The target was a DUF1659 domain-containing protein from Desulfosporosinus acididurans, or possibly a single domain of it.

Target sequence: MPVVASAKDSVMVVTYQIGLTEQGSPKLSQRSFPNIKSTSSDQDVYDVAAALYSLQDYPLISVRRDNRVDLTP

The site in question combined a stretch of strand with a helix and the loops that follow them. The binder was a nanobody of 119 residues, numbered here sequentially along the chain.

Starting nanobody: QVQLVESGGGLVQPGGSLRLSCAASGFPFELYDMYWVRQAPGKGPEWLSHMNAKTGRRKYTDSVKGRFTISRDNAKNTLYLQMNSLKPDDTAVYYCVADYPEDDNGLYWGQGTQVTVSS

In silico complex, binder last:
């Protein structure tokens, strides 16, 4: 039987800067936000992260979207 | 065990004021950044305000700037939201959220308190 692809909720992963290392390089941290609807556009996902991190003191470095798909017969 | 318990919600007329409290326990409250978040019926969560634990800096989203004030009392492990000039659009469940941005653990959420702004 051919497999059926079912899109699952995505995870939004945000990287932000929390300071400098002892060597003076950027010290980074990450936060994962699950339950991102698979139907949300990439622009909507980015805009949500940007809005949230506009409230924080930590510069937003990057936003990543991890998409997941179940394959079943 | 970690707890965040919001209180002070209720029914208020437009133009009125409320003060929300968030009692924290089970973690070193003074080290955690704090947020207020609200969720209106049928809408996604709206992050309203942030308070930096180290610097005390406070930031607000445009929809509440000038009307709402975040503050904290570390001796009482309590976060506050003073809400003035309330509008019907402020009707929502209000949550406090605790965040330690230097680690990758999840956020701590309260159970929420209902605020209803209606004639």

On the target, the strand offered Gln30, Arg31, Ser32 and Phe33, leading into Pro34 and Asn35, with Val11 on another strand. The helix offered Val48, Ala51, Leu52, Ser54 and Leu55, followed by Gln56 and Asp57.

Every structure here, and every gain, loss or tie, was a computational estimate rather than a measurement. At each step, a script made replacements in the best nanobody so far, which we will call the parent. The first parent had no reliably predicted position on the target.

## Step 1: positions 57, 103 and 107

We began with arginine 57 to serine in CDR2, plus aspartate 103 to asparagine and leucine 107 to isoleucine in CDR3. The modelled interface deteriorated, and the parent stayed. Two charges had been removed, but neither design could be placed with confidence, so contacts offered no explanation.

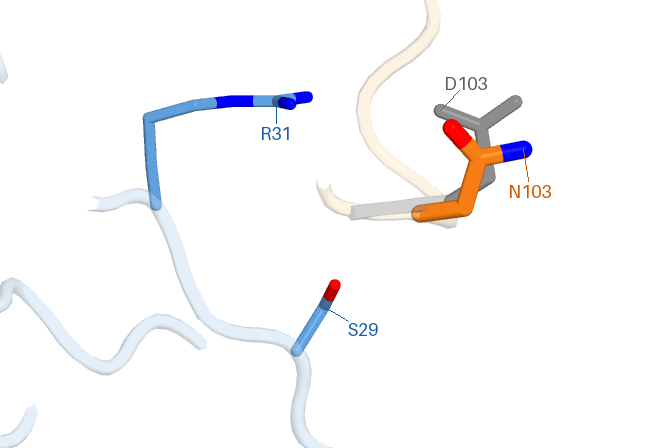
Aspartate 103 to asparagine near the target's Ser29 and Arg31, with the old side chain gray, the new one orange and target residues blue. These views use one predicted model apiece and draw its polar contacts as dashes; a bond that most other predictions lack is treated as absent in the text.

## Step 2: positions 100, 101 and 105

Next came tyrosine 100 to glutamate, proline 101 to glycine and asparagine 105 to serine, all in CDR3. The modelled interface improved, and this design became the parent.

Now there was a pose to read. Ser105 hydrogen-bonded to the target's Arg31 through both backbone and side chain, Gly101 grazed that arginine, and Glu100 had no steady partner. Exchanging rigid proline for flexible glycine may have let the loop settle against the strand, though the three replacements shared the credit.

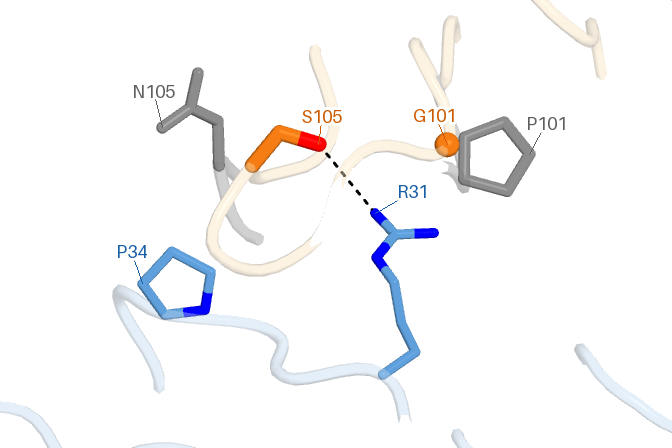
Proline 101 to glycine and asparagine 105 to serine near the target's Arg31 and Pro34, with the old binder laid onto the new pose.

## Step 3: positions 103 and 104

With aspartate 103 to glutamate and aspartate 104 to threonine in CDR3, the modelled interface deteriorated. In the parent, Asp103's side chain bonded to the backbone and hydroxyl of the target's Ser32, while Asp104 paired with that serine backbone to backbone. In the variant, Glu103 took over the backbone pairing and Thr104 only brushed Ser32 and Pro34. The loop seemed to have slipped, giving up the bonds made by the shorter acid.

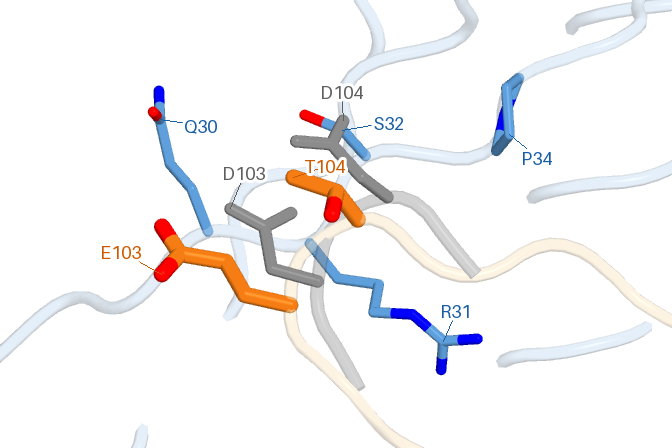
Aspartate 103 to glutamate and aspartate 104 to threonine beside the target's Gln30, Arg31, Ser32 and Pro34.

## Step 4: positions 105 and 106

Serine 105 to asparagine and glycine 106 to serine followed, again in CDR3, and the modelled interface deteriorated sharply. Ser105 had bonded to the target's Arg31, with Gly106 lightly touching Arg31 and Pro34. Afterwards, no reliable pose remained. Asparagine, the starting residue, may have fitted less well beside the arginine, but its effect was not separated from its neighbour's.

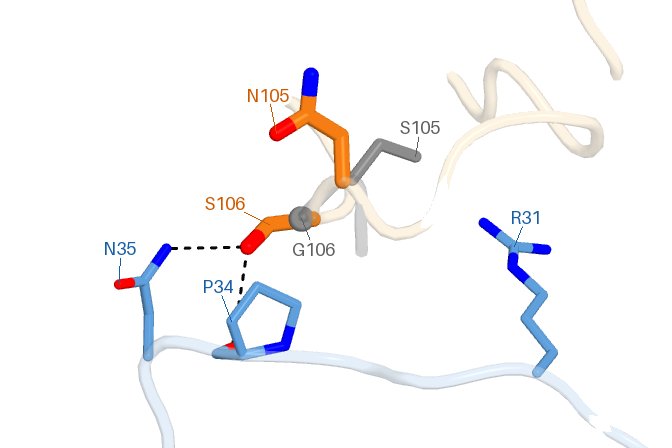
Serine 105 to asparagine and glycine 106 to serine near the target's Arg31, Pro34 and Asn35.

## Step 5: positions 99 and 101

CDR3 then received aspartate 99 to asparagine and glycine 101 to aspartate. The result was a far poorer modelled interface. Asp99 had formed a salt bridge with the target's Arg31, which neutral asparagine cannot do. Supplying an acid at 101, also near Arg31, did not preserve a confident placement, suggesting that nearby negative charge alone was not enough.

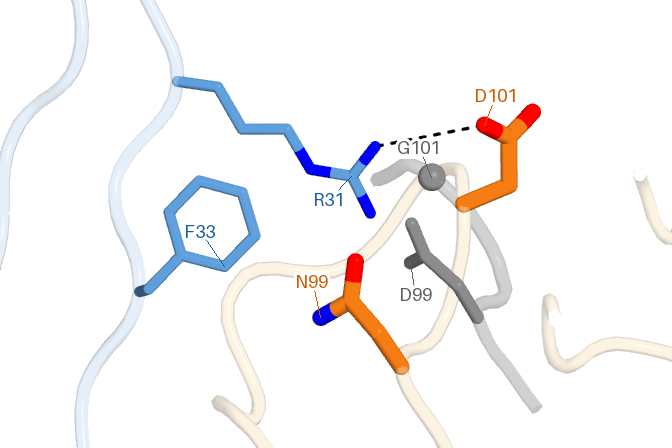
Aspartate 99 to asparagine and glycine 101 to aspartate near the target's Arg31 and Phe33.

## Step 6: positions 33 and 35

In CDR1, aspartate 33 to glutamate came with tyrosine 35 to valine. The modelled interface deteriorated greatly, and the pose became uncertain. Asp33 had no steady contact to lose. Tyr35, however, had rested against the target's Leu52 and Leu55 and hydrogen-bonded to Gln56. Valine is hydrophobic but much shorter and has no hydroxyl, making it the likelier cause.

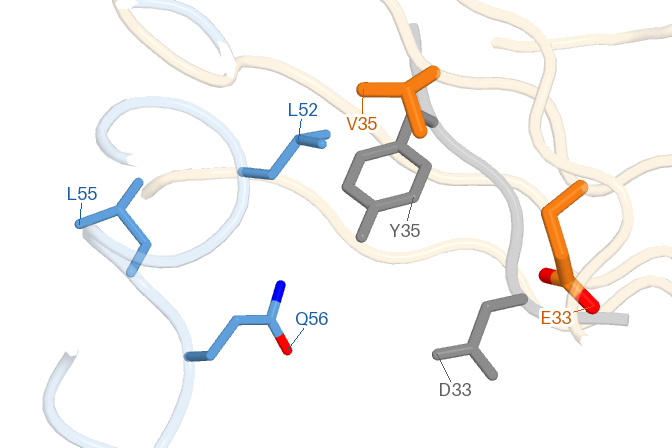
Tyrosine 35 to valine and aspartate 33 to glutamate, with the target's Leu52, Leu55 and Gln56.

## Step 7: positions 35, 99 and 104

This step combined tyrosine 35 to arginine, aspartate 99 to arginine and aspartate 104 to histidine. A large deterioration of the modelled interface followed, leaving no dependable pose. In the parent's arrangement, Arg35 would have brought charge to the target's leucines, and Arg99 would have faced the like charge of the target's Arg31. Either could have hidden any effect of histidine on the backbone pairing with Ser32.

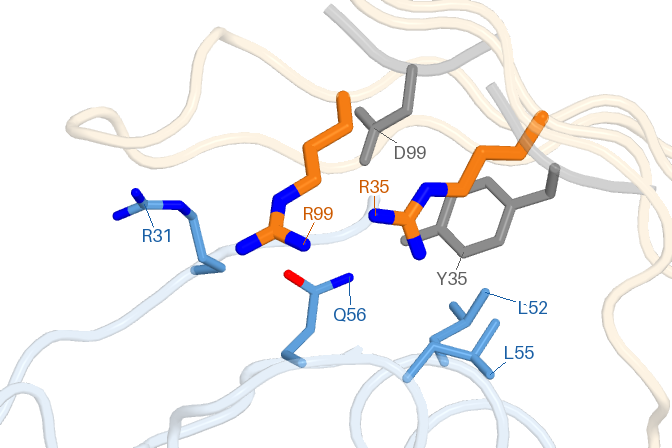
Tyrosine 35 to arginine and aspartate 99 to arginine near the target's Arg31, Leu52, Leu55 and Gln56.

## Step 8: positions 99 and 104

When aspartate 99 to asparagine was paired with aspartate 104 to glycine, the modelled interface deteriorated steeply. The nanobody could no longer be placed reliably. Glycine could in principle keep the backbone bond to the target's Ser32, although it might loosen the loop. The common thread with step 5 was removing the charge that paired with the target's Arg31.

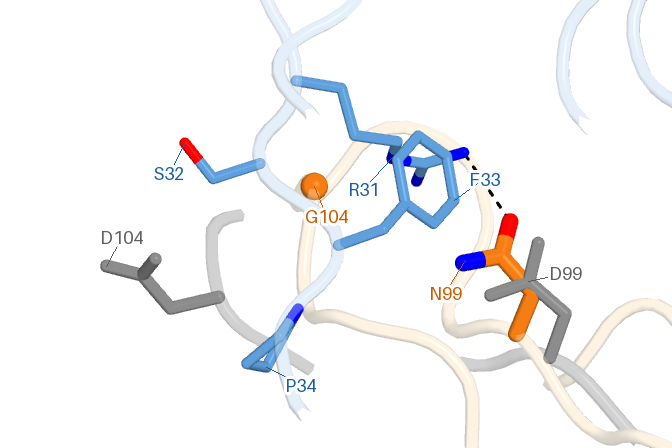
Aspartate 99 to asparagine and aspartate 104 to glycine beside the target's Arg31, Ser32, Phe33 and Pro34.

## Step 9: positions 50 and 59

Histidine 50 to phenylalanine and lysine 59 to phenylalanine, both in CDR2, made the modelled interface much worse. Both original residues had leaned on the target's Leu55, and Lys59 on Gln56 too. His50 had also hydrogen-bonded to the backbone of Leu55, and Lys59 to that of Gln56. Backbone carbonyls at the end of a helix welcome donors, which phenylalanine's side chain lacks. That may explain why no convincing pose survived.

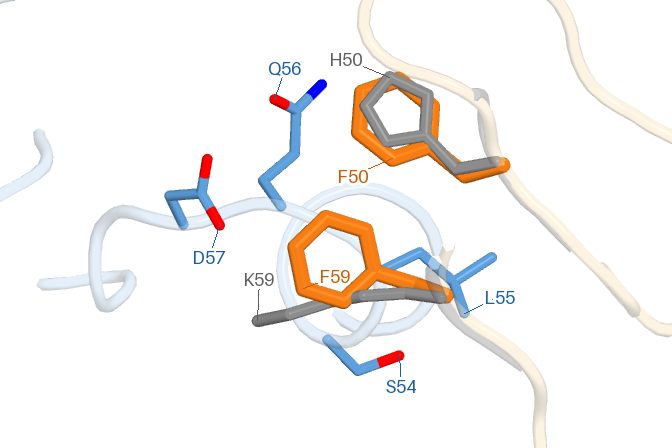
Histidine 50 to phenylalanine and lysine 59 to phenylalanine, laid onto the parent's pose beside the target's Ser54, Leu55, Gln56 and Asp57.

## Step 10: positions 35 and 101

Tyrosine 35 to methionine was tried with glycine 101 to tyrosine. The modelled interface deteriorated severely, and its geometry became uncertain. Methionine suits leucines chemically, but lacks the flat ring and the hydroxyl that had served the target's Leu52, Leu55 and Gln56. Meanwhile, a large ring at 101 may have crowded the loop near the target's Arg31.

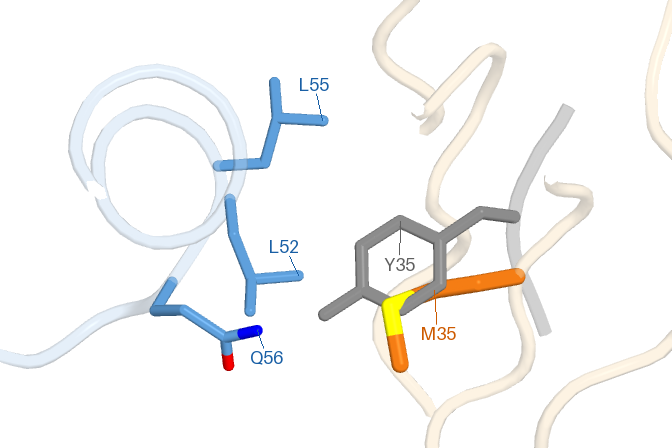
Tyrosine 35 to methionine beside the target's Leu52, Leu55 and Gln56.

## Step 11: positions 105 and 107

After serine 105 to methionine and leucine 107 to histidine in CDR3, the modelled interface fell far below the parent's. No pose was trustworthy. Methionine put bulk where a small residue had bonded to the target's Arg31. Histidine put polarity where leucine had lightly met the target's Phe33 and Leu52. Either mismatch could have mattered.

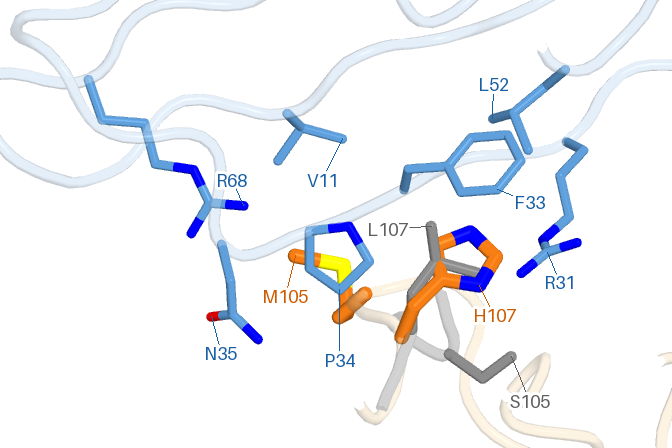
Serine 105 to methionine and leucine 107 to histidine, laid onto the parent's pose near the target's Arg31, Phe33, Pro34 and Leu52.

## Step 12: positions 104 and 106

Aspartate 104 to serine and glycine 106 to proline came next in CDR3. The modelled interface improved, giving us a new parent.

Ser104 kept the backbone pairing with the target's Ser32, so that bond did not need an acid. Pro106 settled against the target's Pro34, which glycine had only skimmed. This nonpolar contact, perhaps along with a stiffer loop, may have outweighed the loss of Ser105's side-chain bond to the target's Arg31.

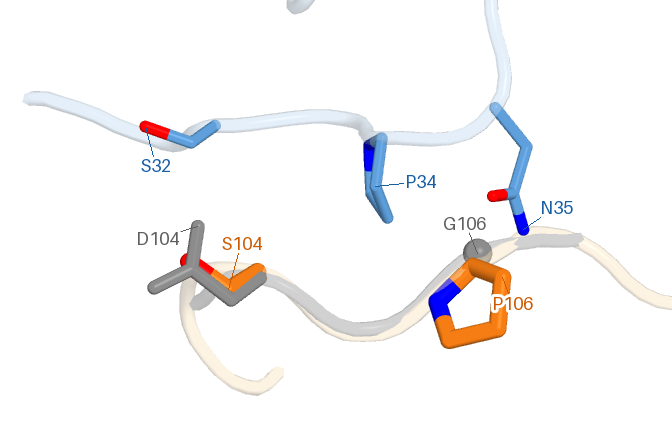
Aspartate 104 to serine and glycine 106 to proline beside the target's Ser32, Pro34 and Asn35.

## Step 13: positions 35, 101 and 104

Together, tyrosine 35 to phenylalanine, glycine 101 to leucine and serine 104 to aspartate caused a large deterioration in the modelled interface. The placement was again unreliable. Aspartate at 104 had paired with the target's Ser32 before, so suspicion fell more on the others. Phenylalanine kept the ring but lacked the hydroxyl for the target's Gln56, and leucine added bulk near its Arg31.

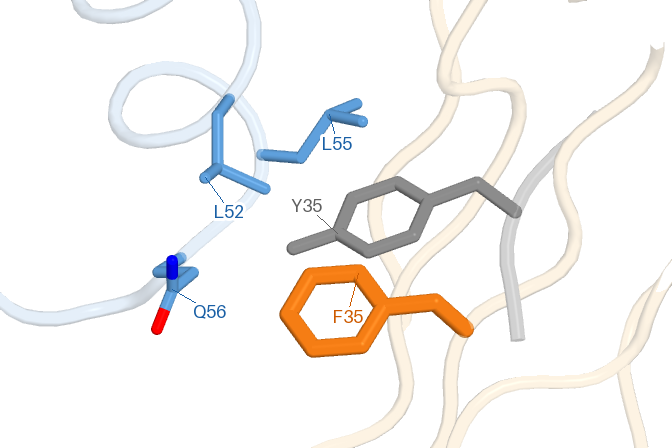
Tyrosine 35 to phenylalanine beside the target's Leu52, Leu55 and Gln56.

## Step 14: positions 101 and 104

With glycine 101 to arginine and serine 104 to proline, the modelled interface deteriorated heavily. This time a pose remained. Arg101 only grazed the target's Arg31, and Pro104 lost the backbone bond to its Ser32, consistent with proline having no amide hydrogen to donate. The binder's Asp103 gained packing on Arg31 and Ser105 regained its side-chain bond there, but these evidently did not compensate.

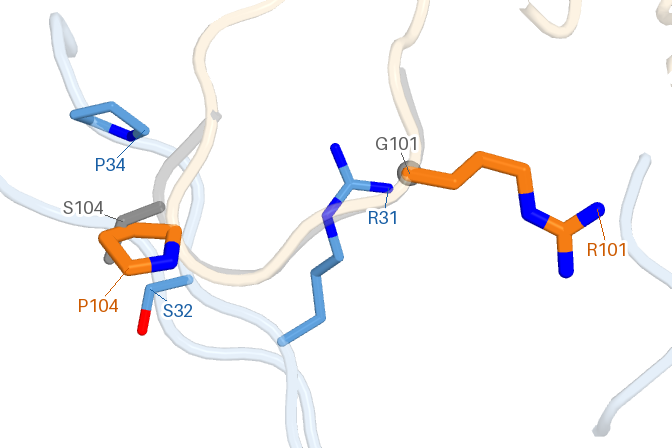
Glycine 101 to arginine and serine 104 to proline near the target's Arg31, Ser32 and Pro34.

## Step 15: positions 101 and 105

We then had glycine 101 to alanine and serine 105 to alanine. The modelled interface came out far worse. Ala105 kept the backbone bond to the target's Arg31, Ala101's backbone bonded to the target's Tyr16, and the binder's Lys59 gained a salt bridge with the target's Asp57. Against that, Asp103 lost its bond to the hydroxyl of the target's Ser32. The loop may have shifted, but these contacts did not readily explain so large a drop.

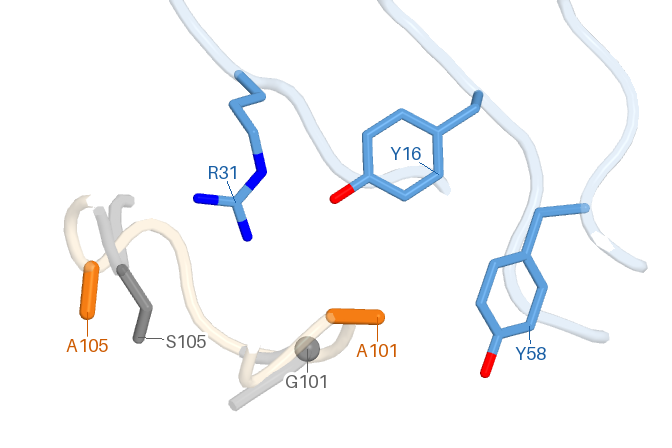
Glycine 101 to alanine and serine 105 to alanine near the target's Tyr16, Arg31 and Tyr58, with the old binder laid onto the new pose.

## Step 16: positions 101 and 103

Glycine 101 to alanine returned, alongside aspartate 103 to glutamate. The modelled interface deteriorated drastically, with no credible pose. As in step 3, the longer acid may have been unable to reproduce Asp103's bonds to the target's Ser32. Alanine may also have restricted a backbone shape that glycine allowed.

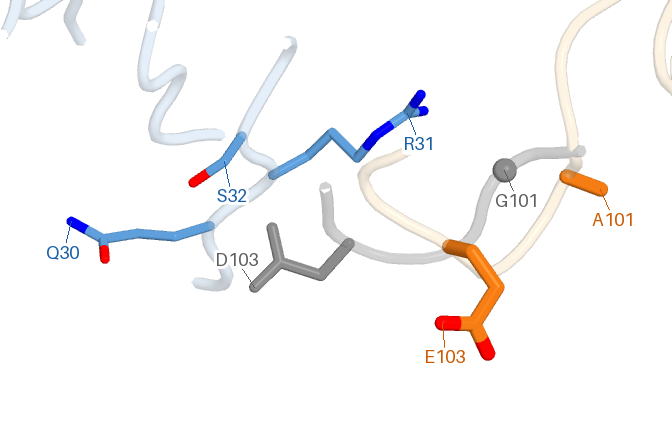
Glycine 101 to alanine and aspartate 103 to glutamate, laid onto the parent's pose beside the target's Gln30, Arg31 and Ser32.

## Step 17: positions 52 and 104

Asparagine 52 to lysine in CDR2 was combined with serine 104 to tyrosine in CDR3. The modelled interface improved, and both replacements were carried forward.

Tyr104 preserved the backbone pairing with the target's Ser32 and added packing against it. Lys52, like the asparagine before it, made only glancing contact with the target's Asp57. The tyrosine offered the more visible explanation, although longer-range attraction between lysine and aspartate could have contributed.

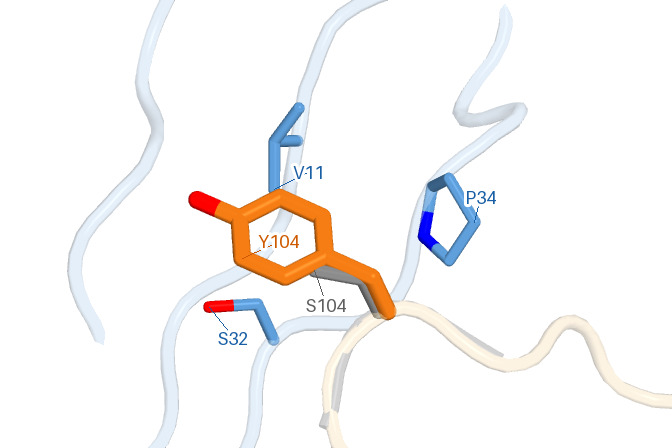
Serine 104 to tyrosine beside the target's Val11, Ser32 and Pro34.

## Step 18: positions 35, 59 and 101

Under tyrosine 35 to threonine, lysine 59 to threonine and glycine 101 to serine, the modelled interface deteriorated sharply. No firm placement emerged. Both threonines were probably too short to reach the target's Leu55 and Gln56 as tyrosine and lysine had, despite carrying hydroxyls. Serine also removed glycine's freedom near the target's Arg31.

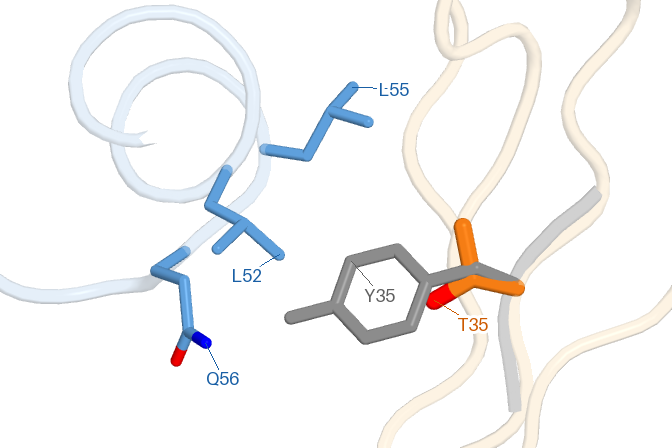
Tyrosine 35 to threonine, laid onto the parent's pose beside the target's Leu52, Leu55 and Gln56.

## Step 19: positions 101, 103 and 105

CDR3 received glycine 101 to lysine, aspartate 103 to tyrosine and serine 105 to aspartate. Here the modelled interface deteriorated greatly, and the pose could not be trusted. Lysine brought a like charge near the target's Arg31, and tyrosine removed the carboxylate that had held its Ser32. Any attraction between Asp105 and Arg31 was apparently insufficient.

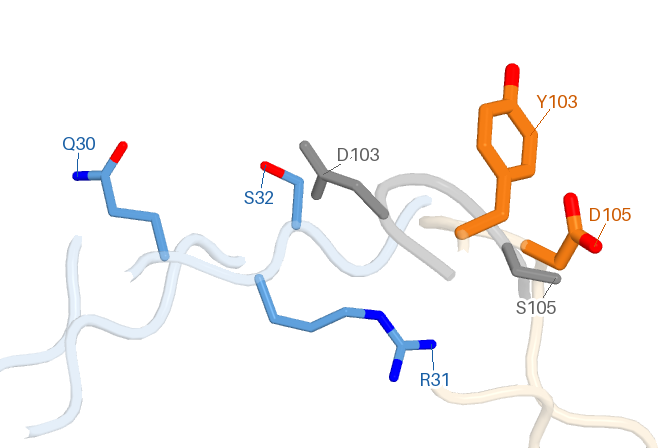
Aspartate 103 to tyrosine and serine 105 to aspartate, laid onto the parent's pose beside the target's Gln30, Arg31 and Ser32.

## The design and its target

The best design was the one from step 17. Relative to the start, it carried Lys52, Glu100, Gly101, Tyr104, Ser105 and Pro106. Its modelled interface was far better, though predicted with only moderate confidence.

Final nanobody: QVQLVESGGGLVQPGGSLRLSCAASGFPFELYDMYWVRQAPGKGPEWLSHMKAKTGRRKYTDSVKGRFTISRDNAKNTLYLQMNSLKPDDTAVYYCVADEGEDYSPLYWGQGTQVTVSS

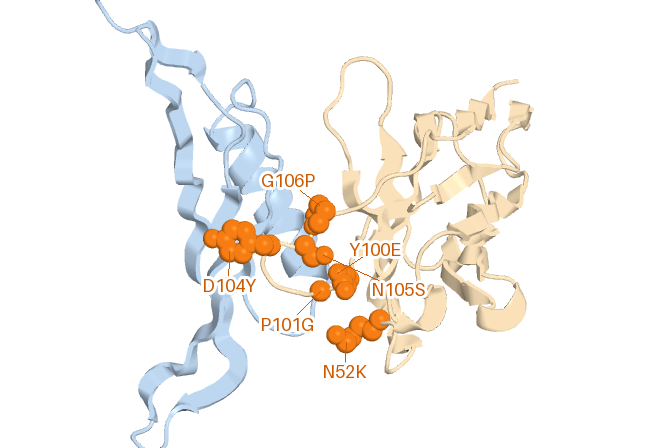
The final complex, with the target pale blue, the binder pale orange and side chains that differ from the start as orange spheres.

Along the target's strand, the predictions favored a closely fitted CDR3. The target's Arg31 took a salt bridge from Asp99 and backbone bonds from Glu102 and Ser105. Its Ser32 took side-chain bonds from the short acid Asp103 and a backbone pairing from position 104, where aspartate, serine and tyrosine all served and tyrosine added packing. The nonpolar Pro106 and Leu107 covered the target's Pro34 and Phe33.

At the helix, the predictions favored side chains combining packing with hydrogen bonding. The binder's Tyr35 covered the target's Leu52 and Leu55 while bonding to Gln56, and His50 and Lys59 lay against Leu55 while bonding to the target's backbone. The framework's Trp47 rested on the target's Ala51 and Leu52, and the binder's Arg57 formed a salt bridge with the target's Asp57.

Because replacements always came in groups, the cautions are inferences. The predictions favored keeping tyrosine at 35, donors at 50 and 59, aspartate at 99 and 103, and a small serine at 105. They argued against proline at 104, and against any side chain at 101, where every variant that gave up glycine had a far poorer modelled interface.